User: One arginine, in a loop of this helix-turn-helix transcriptional regulator from Actinomycetes, meets both chains of an antibody Fv. What surrounds it?

The target is: MPFPQLTDREREVLDLLAQGLDNASIARRLVLSEKTVRNRVGEVLAKLRARSRAEAVALARDAGLGSGTGTGTAPGRASGPA

The starting Fv is: VH: QVQLVQSGAEVKKPGSSVKVSCKASGGSSNDLLISWVRQAPGQGLEWMGWIVTIFKVPNYAQKFQGRVIITADESSNTAYMELNSLKSEDTAVYYCAKDMSDFDDDEYTFGEGGLDIWGQGTMVTVSS VL: DIVLTQTPLSLPVSLGDQASISCRSSQSLLGSDGNTYLHWYLQKPGQSPKLLIYKVSNRASGVPDRFSGSGSGTDFTLKISRVEAEDLGVYFCSQNLRFFEYTFGAGTKLELK

In silico complex, binder last:
Amino acid sequence: MPFPQLTDREREVLDLLAQGLDNASIARRLVLSEKTVRNRVGEVLAKLRARSRAEAVALARDAGLGSGTGTGTAPGRASGPA
Amino acid sequence: QVQLVQSGAEVKKPGSSVKVSCKASGGSSNDLLISWVRQAPGQGLEWMGWIVTIFKVPNYAQKFQGRVIITADESSNTAYMELNSLKSEDTAVYYCAKDMSDFDDDEYTFGEGGLDIWGQGTMVTVSS
Amino acid sequence: DIVLTQTPLSLPVSLGDQASISCRSSQSLLGSDGNTYLHWYLQKPGQSPKLLIYKVSNRASGVPDRFSGSGSGTDFTLKISRVEAEDLGVYFCSQNLRFFEYTFGAGTKLELK
């Protein structure tokens, strides 16, 4: 499991980041306020010791996040559904 | 501009703990990356760890892992550094310092530059 | 850990001299973002350190243009074109390349002959 320091909810946020969603889109997807998402993204970045959103996205994608299936294998397709 | 004000000097016995406060004021944002740096008398600078005050996620230098606790209180805009199991070699001036960071947009930038604003320092003396 | 080695450890000068302080890193300080994470501080006696230069060559706010930084990779230099009395003190280089982890050089004391 990549990023064992993250909770399941934080991992979900990181996966959405890796899919390319901005904070407003993540807020809509998770039914959270934009302020809440801003803080959760910041906490995730700090836990990853990533200098920026872009760095965290790169780390996540290199670890296989951002496909959009959430639990594993998307049959016949690599792109995320988000 | 942000100003950092630290708690006053402390004299401690070996084996005890110290908690130093660092209050930020004069800024328009509570979104600060605060580092703690110490300096033993006549010695150089030694980084201990950092915290982003609103995210409350600390990071520690390996040397201090397990002995230092860095926390923040968002409501009072204050960061704290607690050092446990004090020894005489922990006698030092302890500084808090603000890192150049930008959390105003969705891009987040941690540790962009150096430590641009420093507190006045807190002398901690450990002696029996 | 990334080790920073400063030379010289003591630099006696006369006022008006040019001064040059070296900082050598055990590893490249070039980040994947293209920035080089090397910074310079001055600590005057009895005072907190003060940021002079960040990311090799950028002067911090209020720092006179007689201070300049240069270098790349592992070798860095701080120059003072004309030393003034207010420039005396201990100069530190530092880096924060990995995981926002700061390390500091041992310092260079700029002092009058």
């Amino acid at each position: 499991m990549p990023f064992p320091q993250l909770t399941d909810r934080e991992r979900e946020v990181l996966d959405l980041l890796a899919q390319g969603l901005d904070n407003a889109s993540i807020a809509r997807r998770l039914v959270l306020s934009e302020k809440t998402v801003r803080n959760r993204v910041g906490e995730v970045l700090a836990k990853l010791r990533a200098r920026s959103r872009a760095e965290a996205v790169a780390l996540a994608r290199d670890a296989g996040l951002g496909s959009g299936t959430g639990t594993g294998t998307a049959p016949g397709r690599a792109s995320g559904p988000a | 501009q942000v100003q950092l004000v630290q708690s006053g000097a402390e004299v401690k016995k070996p084996g005890s703990s110290v908690k130093v406060s660092c209050k930020a004021s004069g800024g328009s944002s509570n979104d600060l990356l605060i580092s703690w740096v110490r300096q033993a008398p006549g010695q150089g600078l030694e980084w201990m760890g950092w915290i982003v005050t609103i995210f409350k996620v600390p990071n520690y230098a390996q040397k201090f892992q397990g002995r230092v606790i860095i926390t923040a209180d968002e409501s009072s805009n204050t960061a704290y550094m607690e050092l446990n199991s004090l020894k005489s070699e922990d006698t030092a001036v302890y500084y808090c310092a603000k890192d150049m960071s930008d959390f105003d947009d969705d891009e987040y930038t941690f540790g962009e530059g150096g430590l641009d604003i420093w507190g006045q320092g807190t002398m901690v003396t450990v002696s029996s | 850990d990334i080790v920073l080695t400063q030379t010289p450890l003591s630099l006696p000068v006369s006022l008006g001299d040019q001064a040059s302080i070296s900082c050598r890193s055990s590893q490249s300080l070039l980040g994947s973002d293209g920035n080089t994470y090397l910074h310079w501080y001055l600590q005057k006696p009895g005072q907190s350190p003060k940021l002079l230069i960040y990311k090799v060559s950028n002067r911090a706010s209020g720092v006179p243009d007689r201070f300049s930084g240069s270098g790349s990779g592992t070798d860095f230099t701080l120059k003072i074109s004309r030393v003034e009395a207010e420039d005396l003190g201990v100069y530190f280089c530092s880096q924060n390349l990995r995981f926002f982890e700061y390390t500091f050089g041992a310092g260079t004391k700029l002092e009058l002959k």

Reply: That is the target's Arg51, hydrogen-bonded by backbone atoms of both CDR3 loops. The site also includes Asn23, the helix from Arg38 to Leu48, Arg49 and Arg53. All structures and outcomes here are computed predictions, not assay measurements. Numbering runs sequentially along each chain, and residues without a heavy-chain or light-chain label are the target's. Each mutant is compared with the parent, the best design so far.

User: What happens with heavy-chain F55N and F110K together?

Reply: Heavy-chain Phe55 rests on Asn39, Gly42 and Glu43, while heavy-chain Phe110 covers Leu45, Ala46 and Arg51. The pair is predicted to be severely damaging, leaving no reliable pose. Polar replacements probably suit this exposed helix face poorly, though neither edit is isolated.

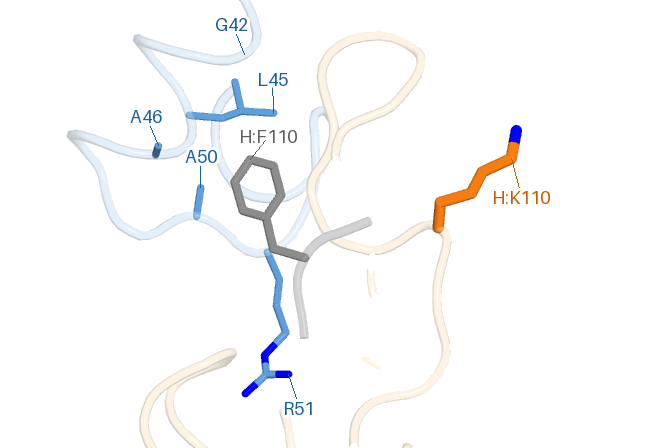
Heavy-chain F110K overlaid on the parent's pose near Leu45, Ala46 and Arg51, with the old side chain gray, the new orange and target residues blue. Here and below, any dashes link polar atoms that lie close in one sampled model; the text goes by what most predictions agree on, which may be fewer bonds.

User: And heavy-chain I54K?

Reply: Heavy-chain Ile54 only grazes Arg38 and Asn39. The predicted effect is positive, and this mutant becomes the parent. The lysine merely brushes Asn39, so any benefit seems indirect. Heavy-chain Trp50 gains contact with Arg49, heavy-chain Val52 with Ala46, and heavy-chain Glu107 forms a salt bridge to Arg53, while the one from heavy-chain Asp31 to Arg38 disappears.

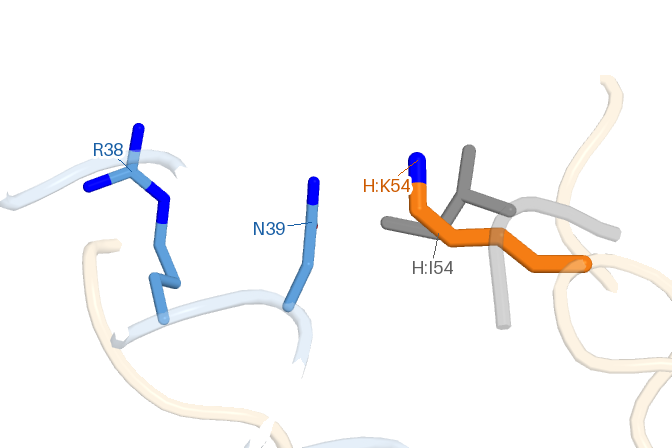
Heavy-chain I54K beside Arg38 and Asn39.

User: How about heavy-chain Y108R?

Reply: Heavy-chain Tyr108 lies against Arg38 and Gly42 and hydrogen-bonds to Asn39. The edit is predicted to be damaging, so the parent stays. Arginine only skims the surface, and the Arg53 salt bridge is lost. A flat ring likely fits over the glycine better than a flexible cation beside Arg38.

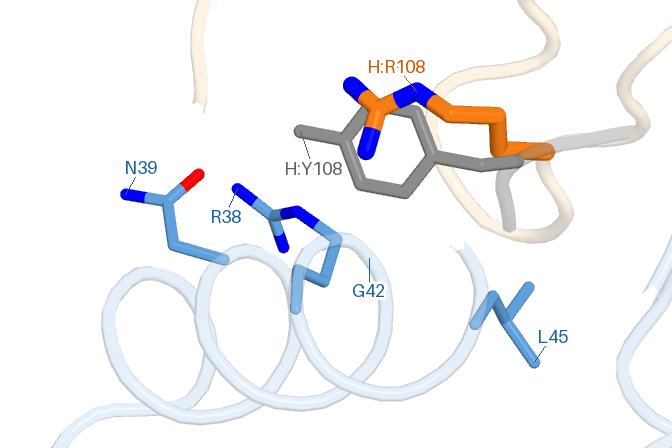
Heavy-chain Y108R with Arg38, Asn39, Gly42 and Leu45.

User: What about heavy-chain D106E with E107K?

Reply: The backbone of heavy-chain Asp106 bonds to Asn23, and heavy-chain Glu107 pairs with Arg53. The predicted effect is strongly negative. Neither replacement keeps a stable contact. Putting a positive charge opposite Arg53 is a plausible cause, but the other edit may contribute.

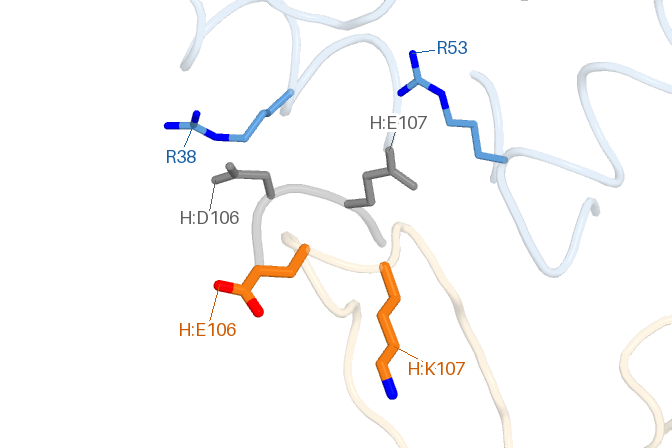
Heavy-chain D106E and E107K near Arg38 and Arg53.

User: What does light-chain F100V do?

Reply: Light-chain Phe100 sits against Arg49, Ala50 and Arg51. This edit is predicted to be highly damaging. Valine loses its hold on the loop, probably because a short, branched side chain cannot reach it.

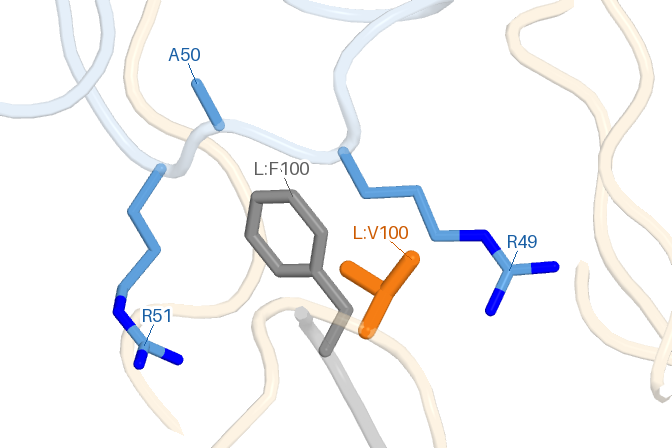
Light-chain F100V facing Arg49, Ala50 and Arg51.

User: And heavy-chain W50S?

Reply: Heavy-chain Trp50 leans on Arg49. Here the predicted effect is negative. Serine makes no lasting contact, and light-chain Phe100 also loses Arg49, suggesting that the large indole helps hold this arginine between the chains.

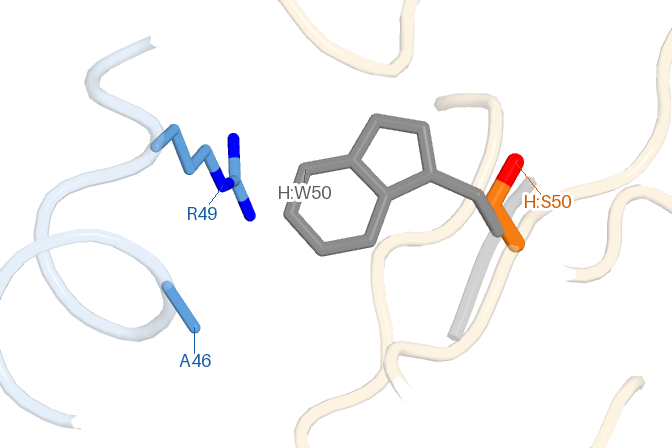
Heavy-chain W50S near Ala46 and Arg49.

User: How does heavy-chain D106Y fare?

Reply: Heavy-chain Asp106 offers just its backbone hydrogen bond to Asn23. The edit is predicted to be advantageous and is carried forward. Tyrosine keeps that bond, adds another to the backbone of Asn23, and nestles against it. The backbone of heavy-chain Asp104 now bonds to Arg38. The added contact may help, as may removing a negative charge near Asp22.

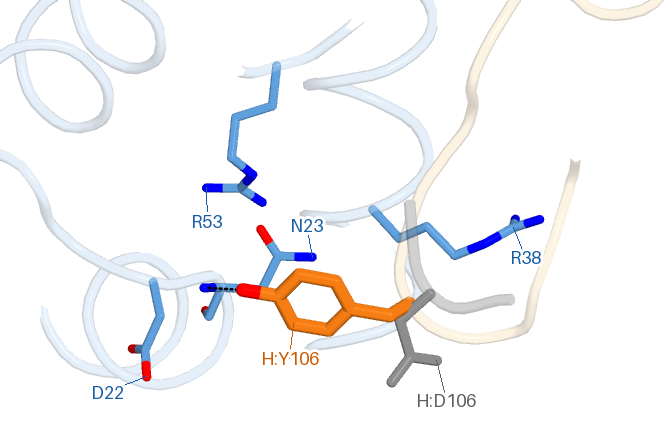
Heavy-chain D106Y among Asp22, Asn23, Arg38 and Arg53.

User: What if heavy-chain D105R and Y106N are combined?

Reply: Heavy-chain Asp105 bonds to Arg38 through its backbone, and heavy-chain Tyr106 engages Asn23. The pair is predicted to be tolerated, with no clear gain, so the parent is retained. Arginine preserves the backbone bond, while asparagine hardly reaches Asn23 or Arg38. New contacts from heavy-chain Phe103 to Arg38 and heavy-chain Glu107 to Arg53 may compensate. The tyrosine ring appears dispensable in this combination.

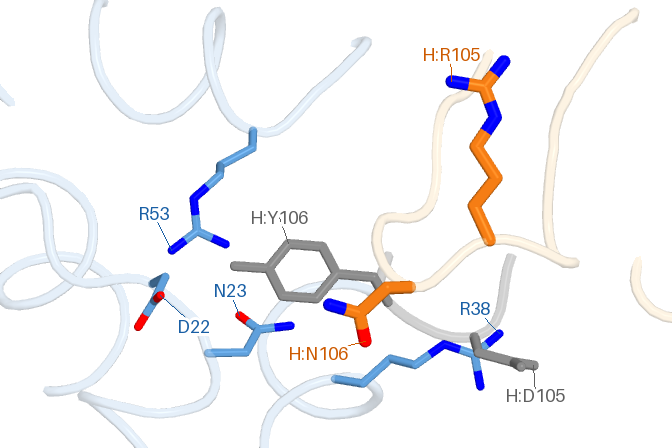
Heavy-chain D105R and Y106N with Asp22, Asn23, Arg38 and Arg53.

User: And heavy-chain F110R with light-chain N96H?

Reply: Heavy-chain Phe110 rests on Leu45, and both it and light-chain Asn96 make backbone hydrogen bonds to Arg51. The predicted effect is sharply negative, and no dependable pose emerges. As with the earlier lysine, a cation between Leu45 and Arg51 looks unsuitable, although both mutants carry a second edit.

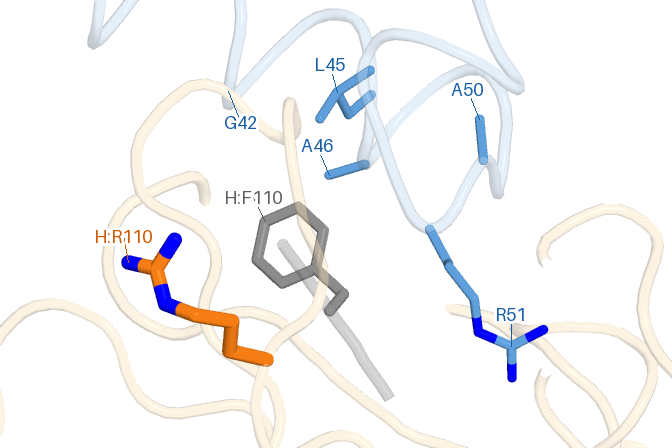
Heavy-chain F110R overlaid on the parent's pose near Leu45, Ala46 and Arg51.

User: What about light-chain R98N with F100Q?

Reply: Light-chain Arg98 has no persistent target contact, and light-chain Phe100 now touches Arg49. Together the edits are predicted to be advantageous, and both enter the parent. The asparagine stays clear of the target, while glutamine still lies against Arg49, apparently having the reach valine lacks. Arg49 trades its hydrogen bond with heavy-chain Asn59 for one with the backbone of heavy-chain Pro58. Shedding positive charge near an arginine-rich site might also help, but the credit cannot be divided.

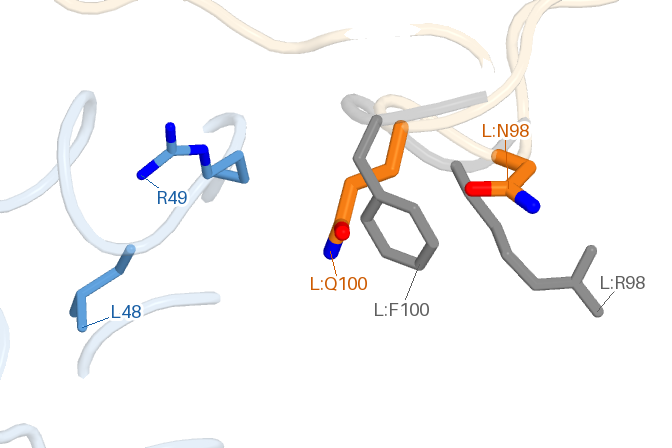
Light-chain F100Q and R98N near Leu48 and Arg49.

User: How do heavy-chain T53V and light-chain N96E behave together?

Reply: Heavy-chain Thr53 makes no steady contact, and light-chain Asn96 has its backbone bond to Arg51. This mutant is predicted to be damaging. The valine remains off the target and the glutamate keeps the bond, so the contacts do not explain the decline.

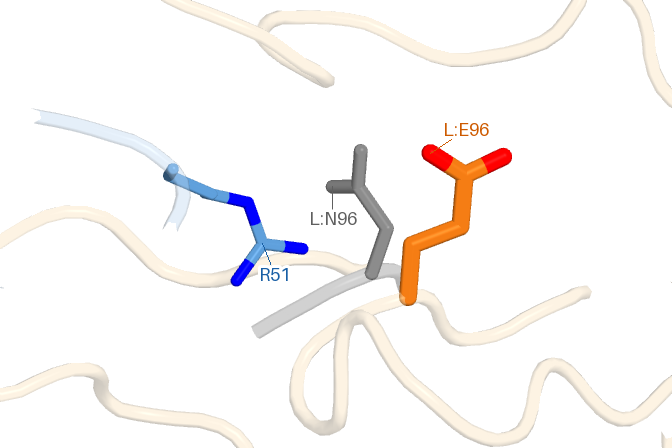
Light-chain N96E beside Arg51.

User: And light-chain N96E alone?

Reply: It replaces the same asparagine at Arg51. The predicted effect is strongly negative, with no trustworthy pose. Acid near arginine sounds attractive, but the original bond uses the backbone, and a longer, charged side chain may disturb the loop presenting it. Why the loss is smaller alongside heavy-chain T53V is unclear.

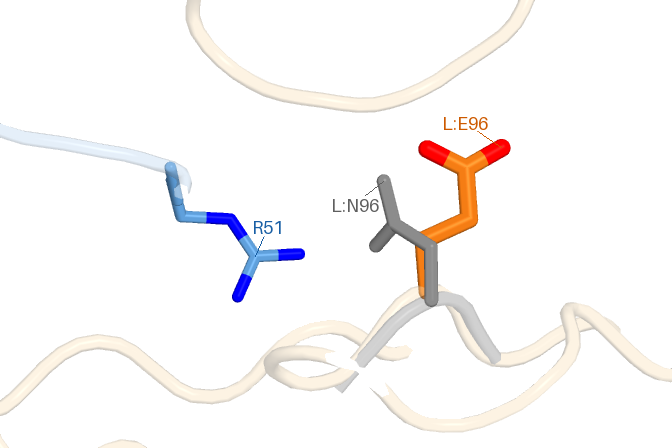
Light-chain N96E overlaid on the parent's pose at Arg51.

User: What about heavy-chain E107D with light-chain N96E?

Reply: Heavy-chain Glu107 bridges to Arg53, and light-chain Asn96 bonds to Arg51. The combination is predicted to be very damaging. Both interactions survive, but heavy-chain Phe110 stops packing against Arg51, and Arg49 returns to its earlier hydrogen-bond partner. Given its effect alone, the light-chain edit is the likelier cause.

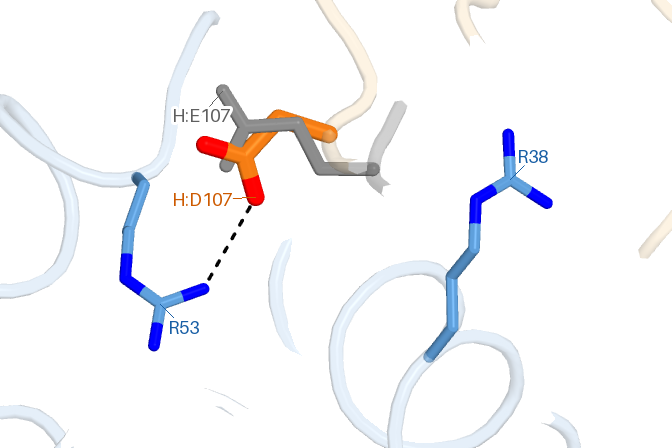
Heavy-chain E107D near Arg38 and Arg53.

User: And heavy-chain E107D by itself?

Reply: Heavy-chain Glu107 again starts paired with Arg53. Shortening it is predicted to be tolerated, and the parent is unchanged. Aspartate keeps the salt bridge and lies against Arg53, suggesting that charge matters more than length. This also points to light-chain N96E as the problem in the previous pair.

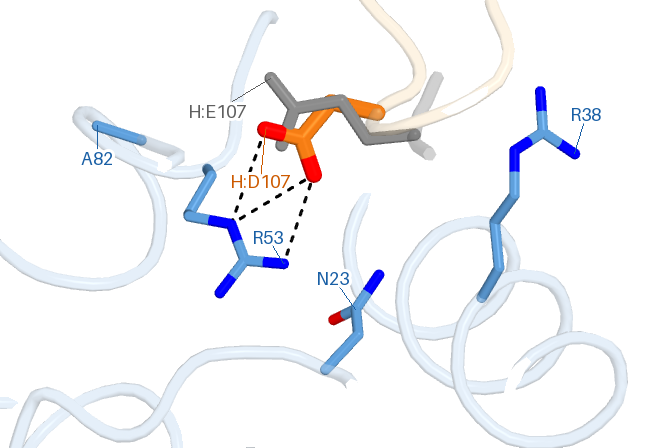
Heavy-chain E107D with Asn23, Arg38 and Arg53.

User: What does heavy-chain M100Q do?

Reply: Heavy-chain Met100 has no regular contact with the target. The predicted effect is neutral, and the edit is not adopted. Glutamine makes none either, which probably explains the indifference.

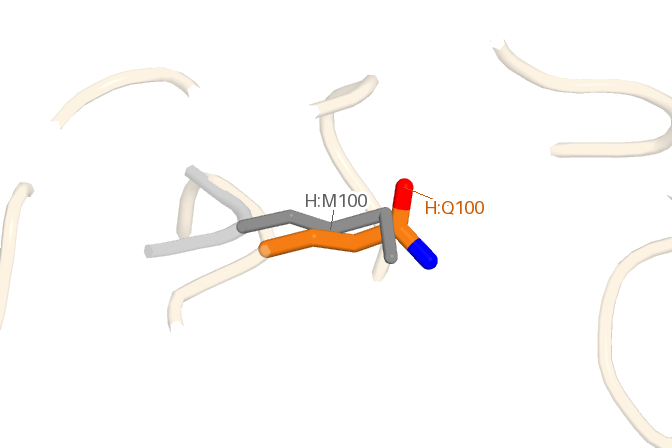
Heavy-chain M100Q, with no target residue close enough to draw.

User: Which design is best overall?

Reply: The one carrying heavy-chain I54K and D106Y with light-chain R98N and F100Q. It is predicted to be far better than the start, with a confidently modelled interface.

Its sequence is: VH: QVQLVQSGAEVKKPGSSVKVSCKASGGSSNDLLISWVRQAPGQGLEWMGWIVTKFKVPNYAQKFQGRVIITADESSNTAYMELNSLKSEDTAVYYCAKDMSDFDDYEYTFGEGGLDIWGQGTMVTVSS VL: DIVLTQTPLSLPVSLGDQASISCRSSQSLLGSDGNTYLHWYLQKPGQSPKLLIYKVSNRASGVPDRFSGSGSGTDFTLKISRVEAEDLGVYFCSQNLNFQEYTFGAGTKLELK

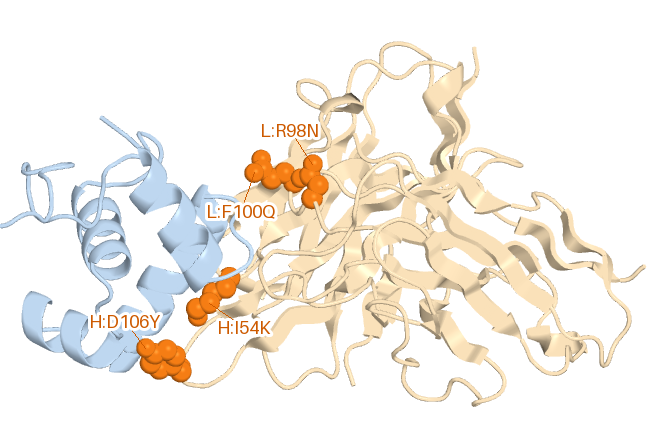
The whole final complex, with the target pale blue, the binder pale orange and side chains that differ from the start as orange spheres.

User: So what does this target want from a binder?

Reply: The predictions favor aromatic rings along the helix from Arg38 to Ala46. Heavy-chain Tyr108 has direct support, while heavy-chain Phe55 and Phe110 are supported only by paired edits. Arg53 suits an acid of either length at heavy-chain 107. Beside Asn23, tyrosine is preferred to aspartate at heavy-chain 106, with asparagine tolerated in one combination.

Arg49 favors bulky heavy-chain Trp50 and a far-reaching side chain at light-chain 100, either phenylalanine or, alongside light-chain R98N, glutamine. Arg51 is held by backbone bonds from heavy-chain Phe110 and Gly111 and light-chain Asn96 and Leu97, so those loop shapes seem worth preserving.

The predictions disfavor shrinking heavy-chain 50 to serine or light-chain 100 to valine, glutamate at light-chain 96, and mutants with positive charge at heavy-chain 107, 108 or 110. At the edge of the site, however, they favor lysine at heavy-chain 54, so charge has to be judged position by position.